A nanobody against an OmpA-like domain

The surface this nanobody covers is made of a helix face, neighbouring strands and nearby loops, where hydrophobic side chains lie among acidic and basic ones. It belongs to an OmpA-like domain-containing protein from Pseudomonadota.

Target sequence: MPGTRVDATGCELGREIELPLVNFVTDSDELLPAAAATLDAAVETLRMKPDLAIEVAGHTDSQGLEAYNQKLSQRRAETVRRYLIANGATNNLTVRGYGESEPVADNATAAGRAQNRRVVLRVVSP

Starting nanobody: EVQLVESGGGVVQPGGSLRLSCVASRINISILSLAWYRQTPGNQRDWLATITSSGTPNYADSVKGRFTVSRDNAKNTVYLQMNSLRPEDTALYYCRDEIWGYWGQGTLVTVSS

The predicted pose of the binder on its target:
């Protein structure tokens, strides 16, 4: 299916909800104010499907140390999870930071790095 | 119940243009990827274009350069602008929510000389 992400072997990845405008203060897990509209829409959507298990997946670009980016992505994903729960999501929400290991765009360009800095919601069951 | 309702189909001459709309109700499209498909009799639905929640479009080779997908989250609507239409573009056109799998009922486009 076009629009579905695939891994390095071409296998289809699970369904993902992108969270546009969910950005953070530089080098921080503090959400920028613009994130609220997107996250509130996510809560509304998740409440329609409360039986779904969702992984909150954090990603960085390739700038800086990989170990640092792993921890940063984990903290950012946890912040998003806390927001969703606090605002009414009842789903089983797990957290995983991927650091820079799963780029979706070219890390050599500023535009590509901006696309790689993201939090997504992955449907993990059903 | 979630609904996706396509509109804007019709009859047009080759070389012409149409703009299709897909209006969603009871689901907020702002965080969804939406796609357009088309179907001719006896065939599977063919993917044409997808637009991510962040606004990134992607196109099948058969329509790249002629079709443009866009979204207006305030109106809960996705559009397909179809230019330079050809007789082989004649089909029933569907929008689809790529996250939960909801389909619209389709809108018919006929391109006839």
């Amino acid at each position: 299916m076009p629009g579905t992400r695939v891994d390095a072997t071409g296998c289809e990845l699970g369904r993902e909800i992108e969270l546009p405008l969910v950005n953070f203060v530089t080098d921080s897990d503090e959400l920028l104010p613009a994130a609220a509209a997107t996250l509130d829409a996510a809560v509304e959507t998740l409440r329609m499907k409360p039986d779904l298990a969702i992984e909150v997946a954090g990603h960085t670009d390739s700038q800086g140390l990989e170990a640092y980016n792993q921890k940063l992505s984990q903290r950012r994903a946890e912040t998003v999870r806390r927001y969703l729960i606090a605002n009414g999501a009842t789903n089983n929400l797990t957290v995983r930071g991927y650091g820079e290991s799963e780029p979706v765009a070219d890390n050599a360009t500023a535009a590509g790095r901006a696309q790689n800095r993201r939090v997504v919601l992955r449907v993990v069951s059903p | 119940e979630v609904q996706l309702v396509e509109s804007g189909g019709g009859v047009v001459q080759p070389g012409g243009s149409l703009r299709l709309s897909c209006v969603a109700s009871r689901i907020n499209i702002s965080i969804l990827s939406l796609a357009w498909y088309r179907q001719t009799p006896g065939n599977q639905r063919d993917w044409l274009a997808t637009i991510t929640s962040s606004g990134t479009p992607n196109y099948a080779d058969s329509v790249k350069g002629r079709f443009t997908v866009s979204r207006d989250n305030a109106k809960n609507t996705v559009y397909l602008q179809m230019n330079s239409l050809r007789p082989e573009d004649t089909a029933l056109y569907y929008c689809r929510d790529e996250i939960w799998g909801y389909w619209g009922q389709g809108t018919l486009v006929t391109v006839s000389s």

Numbering is sequential along each chain and follows no antibody scheme. Every substitution is in the nanobody, whose binding loops are CDR1, CDR2 and CDR3. However believable they seem, the structures and binding effects here are all computed, not measured.

The first variant is S33R, in CDR1. The starting design has no dependable modelled pose, so the partners of Ser33 are unknown. The predicted effect is positive, and this becomes the running best. Arg33 sits close to target Arg5, a pairing of like charges that does not explain the gain.

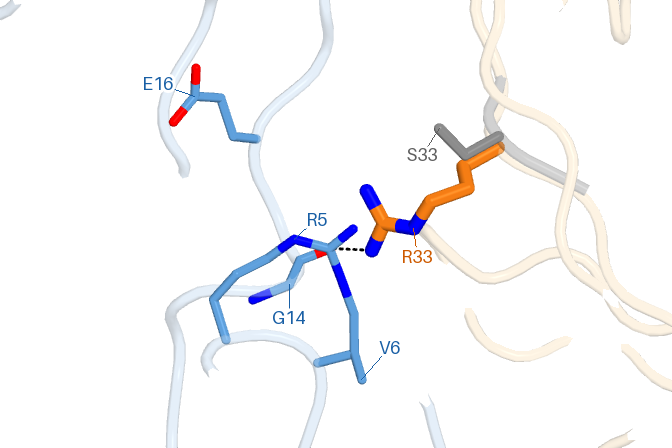
S33R near target Arg5, Gly14 and Glu16, with the old side chain in gray, the new one in orange and target residues in blue. The close-ups each come from a single predicted structure, whose polar contacts are dashed; some don't hold up in repeat predictions, and the text doesn't count them.

E98K reverses the charge of Glu98, a CDR3 residue with no consistent target partner. The predicted effect is neutral, and the running best is unchanged. The nanobody shifts, Lys98 forms a salt bridge with target Asp7, and framework Trp47 rests against the same aspartate, while binder Trp100 leaves target Val123. These gains and losses may cancel.

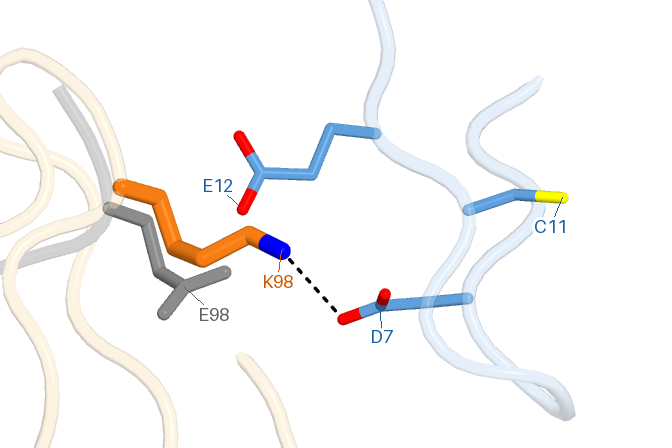
E98K with target Asp7, Cys11 and Glu12.

E98K/I99V repeats that reversal and also shortens Ile99, which lies against target Ile17. Here the predicted effect is strongly negative, and no reliable pose emerges. Since E98K alone is tolerated, the cost may come from the smaller valine or from the two changes together.

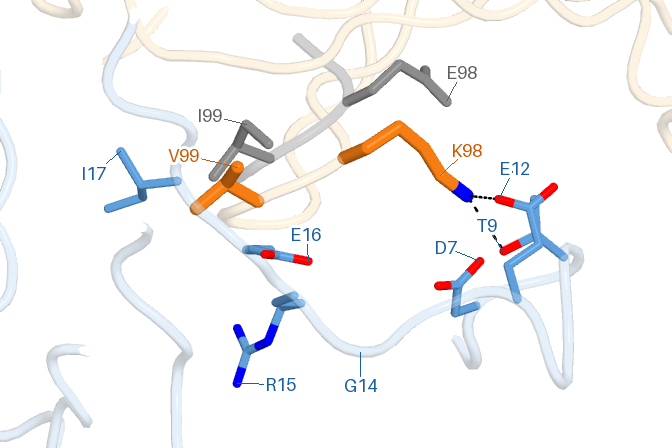
E98K/I99V beside target Asp7, Glu12, Arg15 and Ile17.

R26L/Y102W alters two peripheral residues: Arg26 in CDR1 grazes target Met48, and Tyr102 in CDR3 grazes target Met48 and Lys49. The pair has a negative predicted effect and leaves the placement uncertain. Such light contacts do not reveal whether the lost charge or the larger ring is responsible.

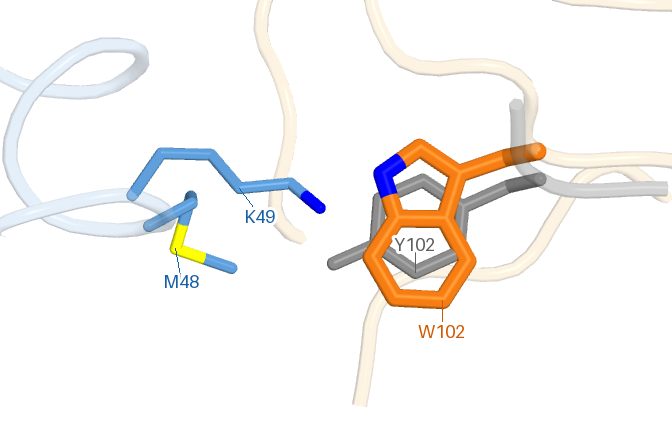
Y102W next to target Met48 and Lys49.

In N28S/I99V, Asn28 of CDR1, which lightly touches target Ala41, Glu44 and Thr45, is shortened along with Ile99, the partner of target Ile17. The predicted effect is negative. The pose is unresolved, and trimming two loops at once may leave too little surface in contact.

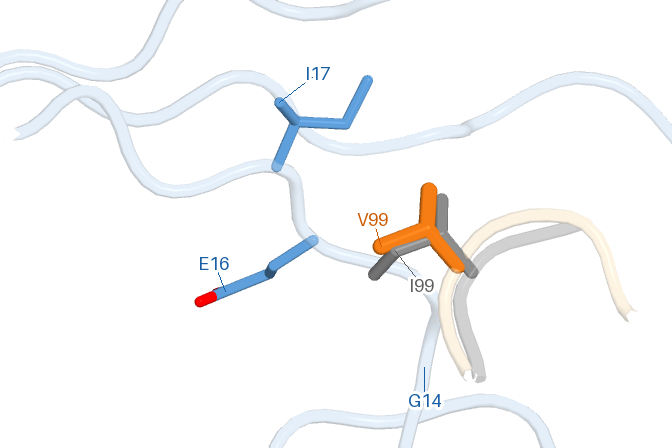
I99V with target Gly14, Glu16 and Ile17.

S53T/Y102E adds a methyl group to Ser53 in CDR2, which rests on target Pro20, and puts an acid in place of Tyr102, at the edge of target Met48 and Lys49. A large negative effect is predicted, with no trustworthy pose. Glutamate might seem a good match for a nearby lysine, but losing the ring or crowding the proline could outweigh that attraction.

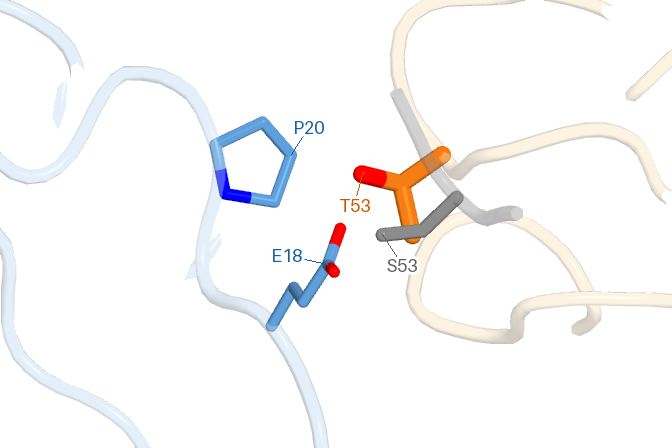
S53T beside target Glu18 and Pro20.

S54D/I99Y places a charge at Ser54, a CDR2 residue without a regular partner, and an aromatic ring where Ile99 meets target Ile17. The predicted effect is strongly negative, and the nanobody cannot be placed with confidence. Tyrosine may be too bulky against the strand, and aspartate may be unwelcome near the target's acidic residues.

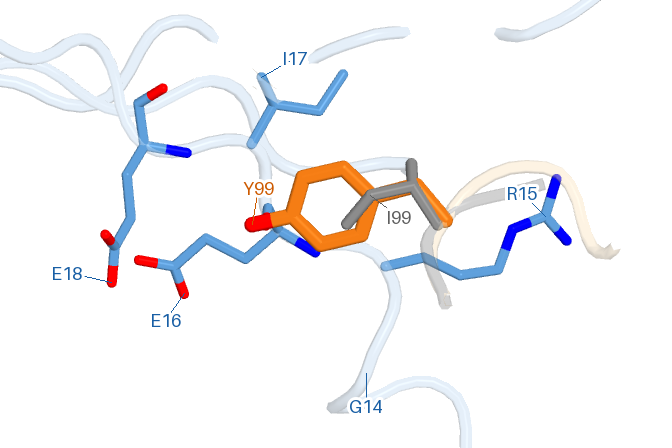
I99Y, laid onto the earlier design's pose, with target Gly14 through Glu18.

E98R/Y102N changes Glu98, which has no lasting contact, and Tyr102, which skims target Met48 and Lys49. The prediction is a negative effect. Without a settled pose, the charge reversal and the loss of the ring cannot be separated.

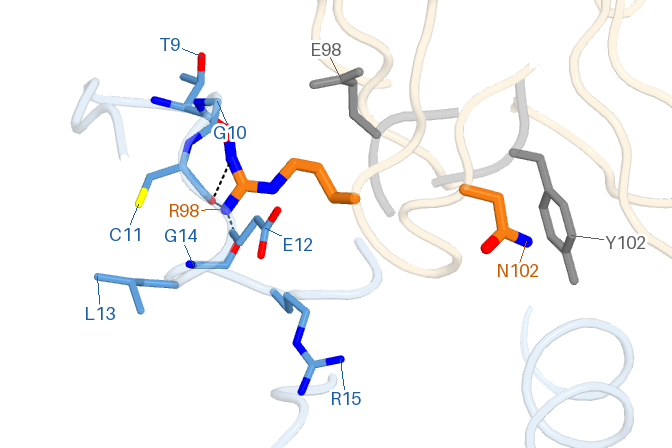
E98R/Y102N with the target stretch from Thr9 to Arg15.

I27T/R33L makes two changes in CDR1, where Ile27 leans on target Met48 and Arg33 lies near target Arg5. Its predicted effect is strongly negative, and the pose becomes doubtful. Removing an apparent charge repulsion is therefore no guarantee of improvement. Arginine may contribute something leucine cannot, and polar threonine may suit the methionine poorly.

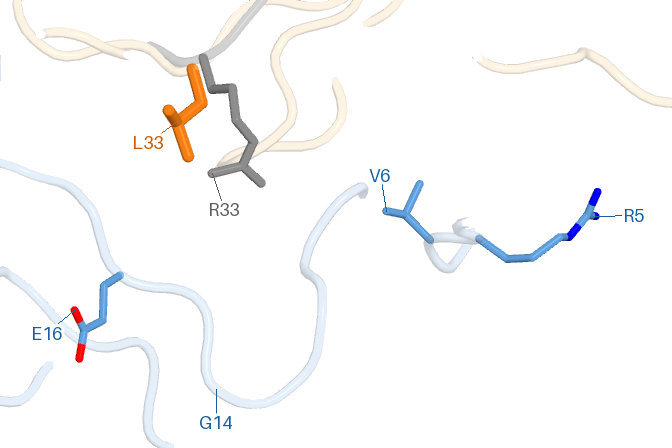
R33L near target Arg5, Val6, Gly14 and Glu16.

I27V/I31K shortens Ile27 beside target Met48 and replaces Ile31, which nestles among target Ile17, Ala41 and Ala42. The predicted effect is negative by a wide margin, with no dependable pose. A likely cause is the cost of stripping water from a charged lysine in a hydrophobic patch, although the valine may contribute.

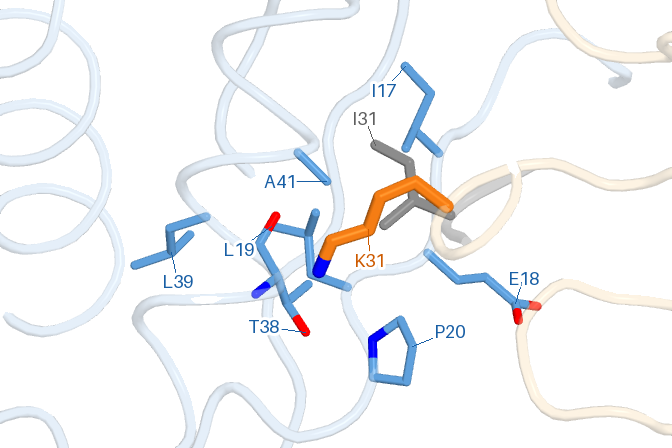
I31K, laid onto the earlier design's pose, among target Ile17, Pro20, Thr38 and Ala41.

I31L/T56R offers that same patch, target Ile17, Ala41 and Ala42, an isomer of Ile31, and lengthens Thr56, a CDR2 residue with no stable contact. The predicted effect is positive, and both substitutions join S33R in the running best. Leu31 keeps the old partners and adds target Pro20, while Arg56 forms a salt bridge with target Glu18. The pose moves, bringing binder Ile99 against target Arg15 and taking binder Ser53 off Pro20. Better hydrophobic fit, the charge pair or both could account for the gain.

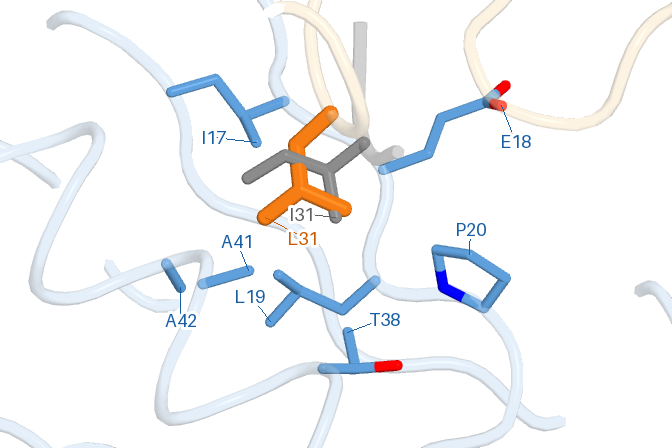
I31L among target Ile17, Pro20, Ala41 and Ala42.

R33Y/R56K replaces two arginines. In the current pose Arg33 touches target Leu13 and hydrogen bonds to the backbone of target Gly14, while Arg56 pairs with target Glu18. The effect is predicted to be negative. In a shifted pose, Tyr33 lies against Glu18 and hydrogen bonds to it, binder Trp100 bonds to the backbone of target Thr45, and Lys56 finds no steady partner. The new bonds apparently fail to repay what the arginines provide.

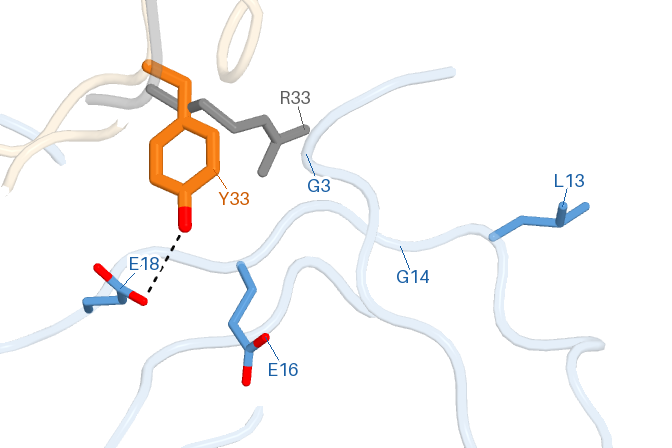
R33Y with target Leu13, Gly14, Glu16 and Glu18.

I99V now comes alone, removing one carbon from a side chain that contacts target Arg15 and Ile17. The predicted effect is negligible, so the running best keeps Ile99. Val99 makes a backbone hydrogen bond to Arg15, and binder Arg33 loses touch with target Leu13. A backbone bond needs no particular side chain, which may be why valine is tolerated in this setting.

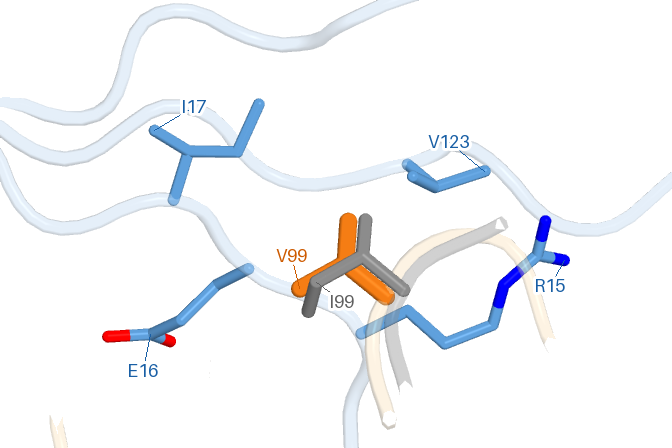
I99V beside target Arg15, Glu16, Ile17 and Val123.

S53F/R56E changes two partners of target Glu18: Ser53, which now hydrogen bonds to it, and Arg56, which forms the salt bridge. The predicted effect is strongly negative, and no clear pose remains. Phenylalanine cannot make the serine's bond and glutamate should repel Glu18, so either could do harm.

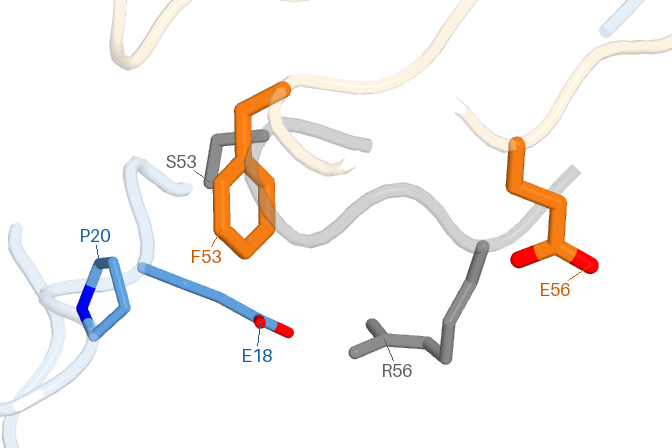
S53F/R56E near target Glu18 and Pro20.

N28H replaces Asn28, which in the running best lies against target Glu44 and hydrogen bonds to it. This single substitution has a negative predicted effect. His28 only brushes target Glu44 and Thr45, although binder Trp100 gains a bond to the Thr45 backbone. The amide probably has a reach and geometry that suit this helix better.

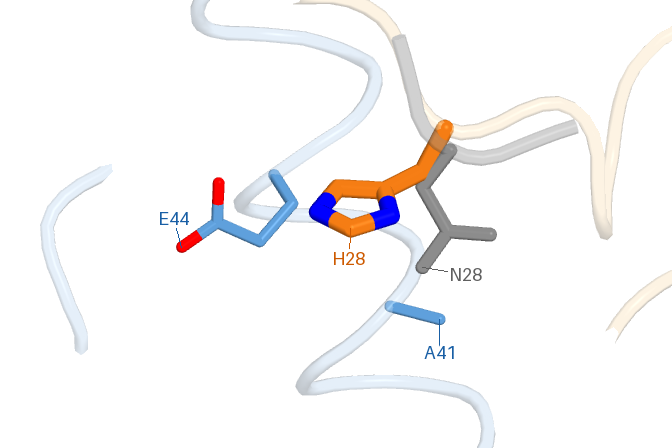
N28H beside target Ala41 and Glu44.

S53G/I99G strips the side chains from Ser53, bonded to target Glu18, and Ile99, seated on target Arg15 and Ile17. A strongly negative effect is predicted, and the placement is unreliable. Besides deleting contacts, glycine makes loops more flexible, which may raise the cost of ordering them on the target.

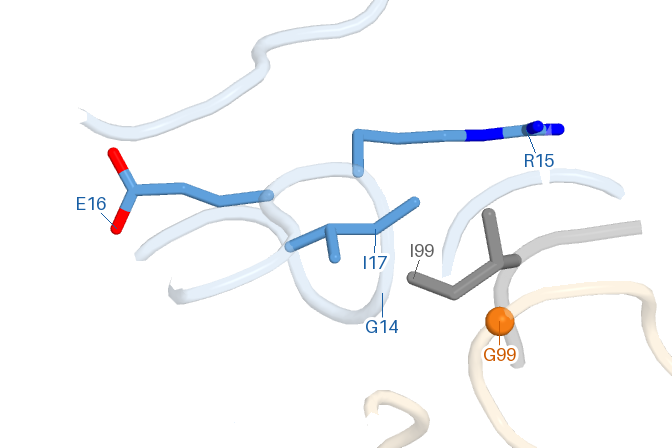
I99G with target Gly14 through Ile17.

Y102V changes only Tyr102, which now rests against target Lys49. The predicted effect is large and negative, with no convincing pose. A flat ring can cover the aliphatic part of a lysine, which short, branched valine probably cannot. This fits the earlier setbacks involving tryptophan, glutamate and asparagine here, suggesting a preference for tyrosine itself, though each of those came with another substitution.

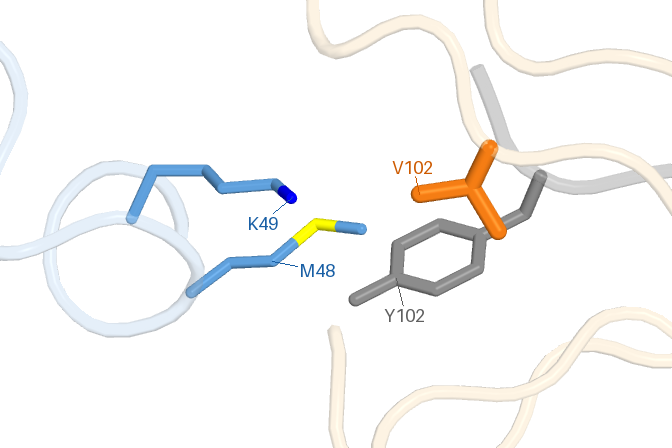
Y102V next to target Met48 and Lys49.

R96I/W100L alters CDR3 at Arg96, which just reaches target Met1, and Trp100, which spreads over target Ile17, Thr45, Lys49, Leu52 and Val123. The predicted effect is positive, and both substitutions enter the running best. Ile96 has no regular partner, while Leu100 settles on target Thr45, Met48 and Lys49. Binder Arg33 leaves target Leu13 and again approaches target Arg5. Leucine may fit the end of the helix more comfortably, or removing the charge at 96 may help, but the contacts alone do not explain the gain.

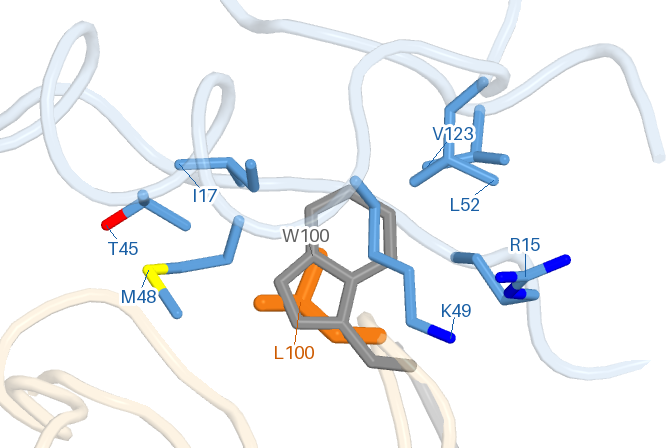
W100L among target Ile17, Thr45, Met48, Lys49, Leu52 and Val123.

E98K/I99V returns on this new background, where Glu98 forms a salt bridge with target Arg5, and Ile99 contacts target Arg15 and Ile17 and makes a backbone hydrogen bond to Arg15. The predicted effect is strongly negative. Val99 retains the backbone bond and the Ile17 contact, but the nanobody shifts: Lys98 pairs with target Glu12, and binder Arg33 leaves Arg5 for target Glu16 and Glu18. Binder Trp47 and Thr50 also lose hold of Arg5. The new salt bridges look attractive, yet they seem not to replace the network around that arginine.

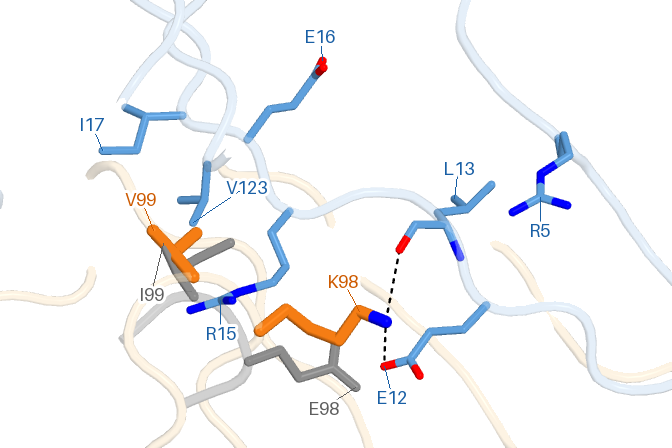
E98K/I99V with target Arg5, Glu12, Arg15, Glu16 and Ile17.

The best design overall carries I31L/S33R/T56R/R96I/W100L. Its predicted binding is far better than that of the start, and its interface is modelled with moderate confidence.

Final sequence: EVQLVESGGGVVQPGGSLRLSCVASRINISLLRLAWYRQTPGNQRDWLATITSSGRPNYADSVKGRFTVSRDNAKNTVYLQMNSLRPEDTALYYCIDEILGYWGQGTLVTVSS

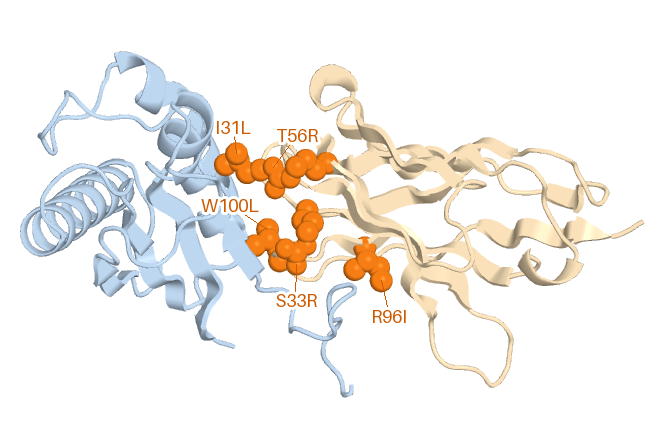
The whole final complex, with the target in pale blue, the binder in pale orange and the side chains that differ from the start as orange spheres.

Against this target, the predictions favor medium-sized aliphatic side chains across the strand and helix. Binder Leu31 fills the patch of target Ile17, Pro20, Ala41 and Ala42, and Ile27 covers target Met48. In CDR3, Ile99 lies along target Arg15 and Ile17, Leu100 meets target Thr45, Met48 and Lys49, and Tyr102 supplies an aromatic ring against that lysine.

Around these contacts, the predictions favor specific polar partners. Target Glu18 takes a hydrogen bond from binder Ser53 and a salt bridge from Arg56. Target Arg5 is held by binder Glu98 and Thr50, together with framework Tyr37 and Trp47. Arginine is the preferred residue among those tried at binder position 33, where it bonds to the backbone of target Gly14 despite the nearby positive charge, and asparagine is preferred to histidine at 28.

The clearest things to avoid, each predicted to be harmful on its own, are valine at 102 and histidine at 28. Paired substitutions also warn, less decisively, against a charge at 31, smaller residues at 27, bulk at 53, an acid at 56, and glycine or tyrosine at 99. E98K and I99V each have a neutral predicted effect where tried alone but a strongly negative one together, so tolerated substitutions should not be assumed to combine safely.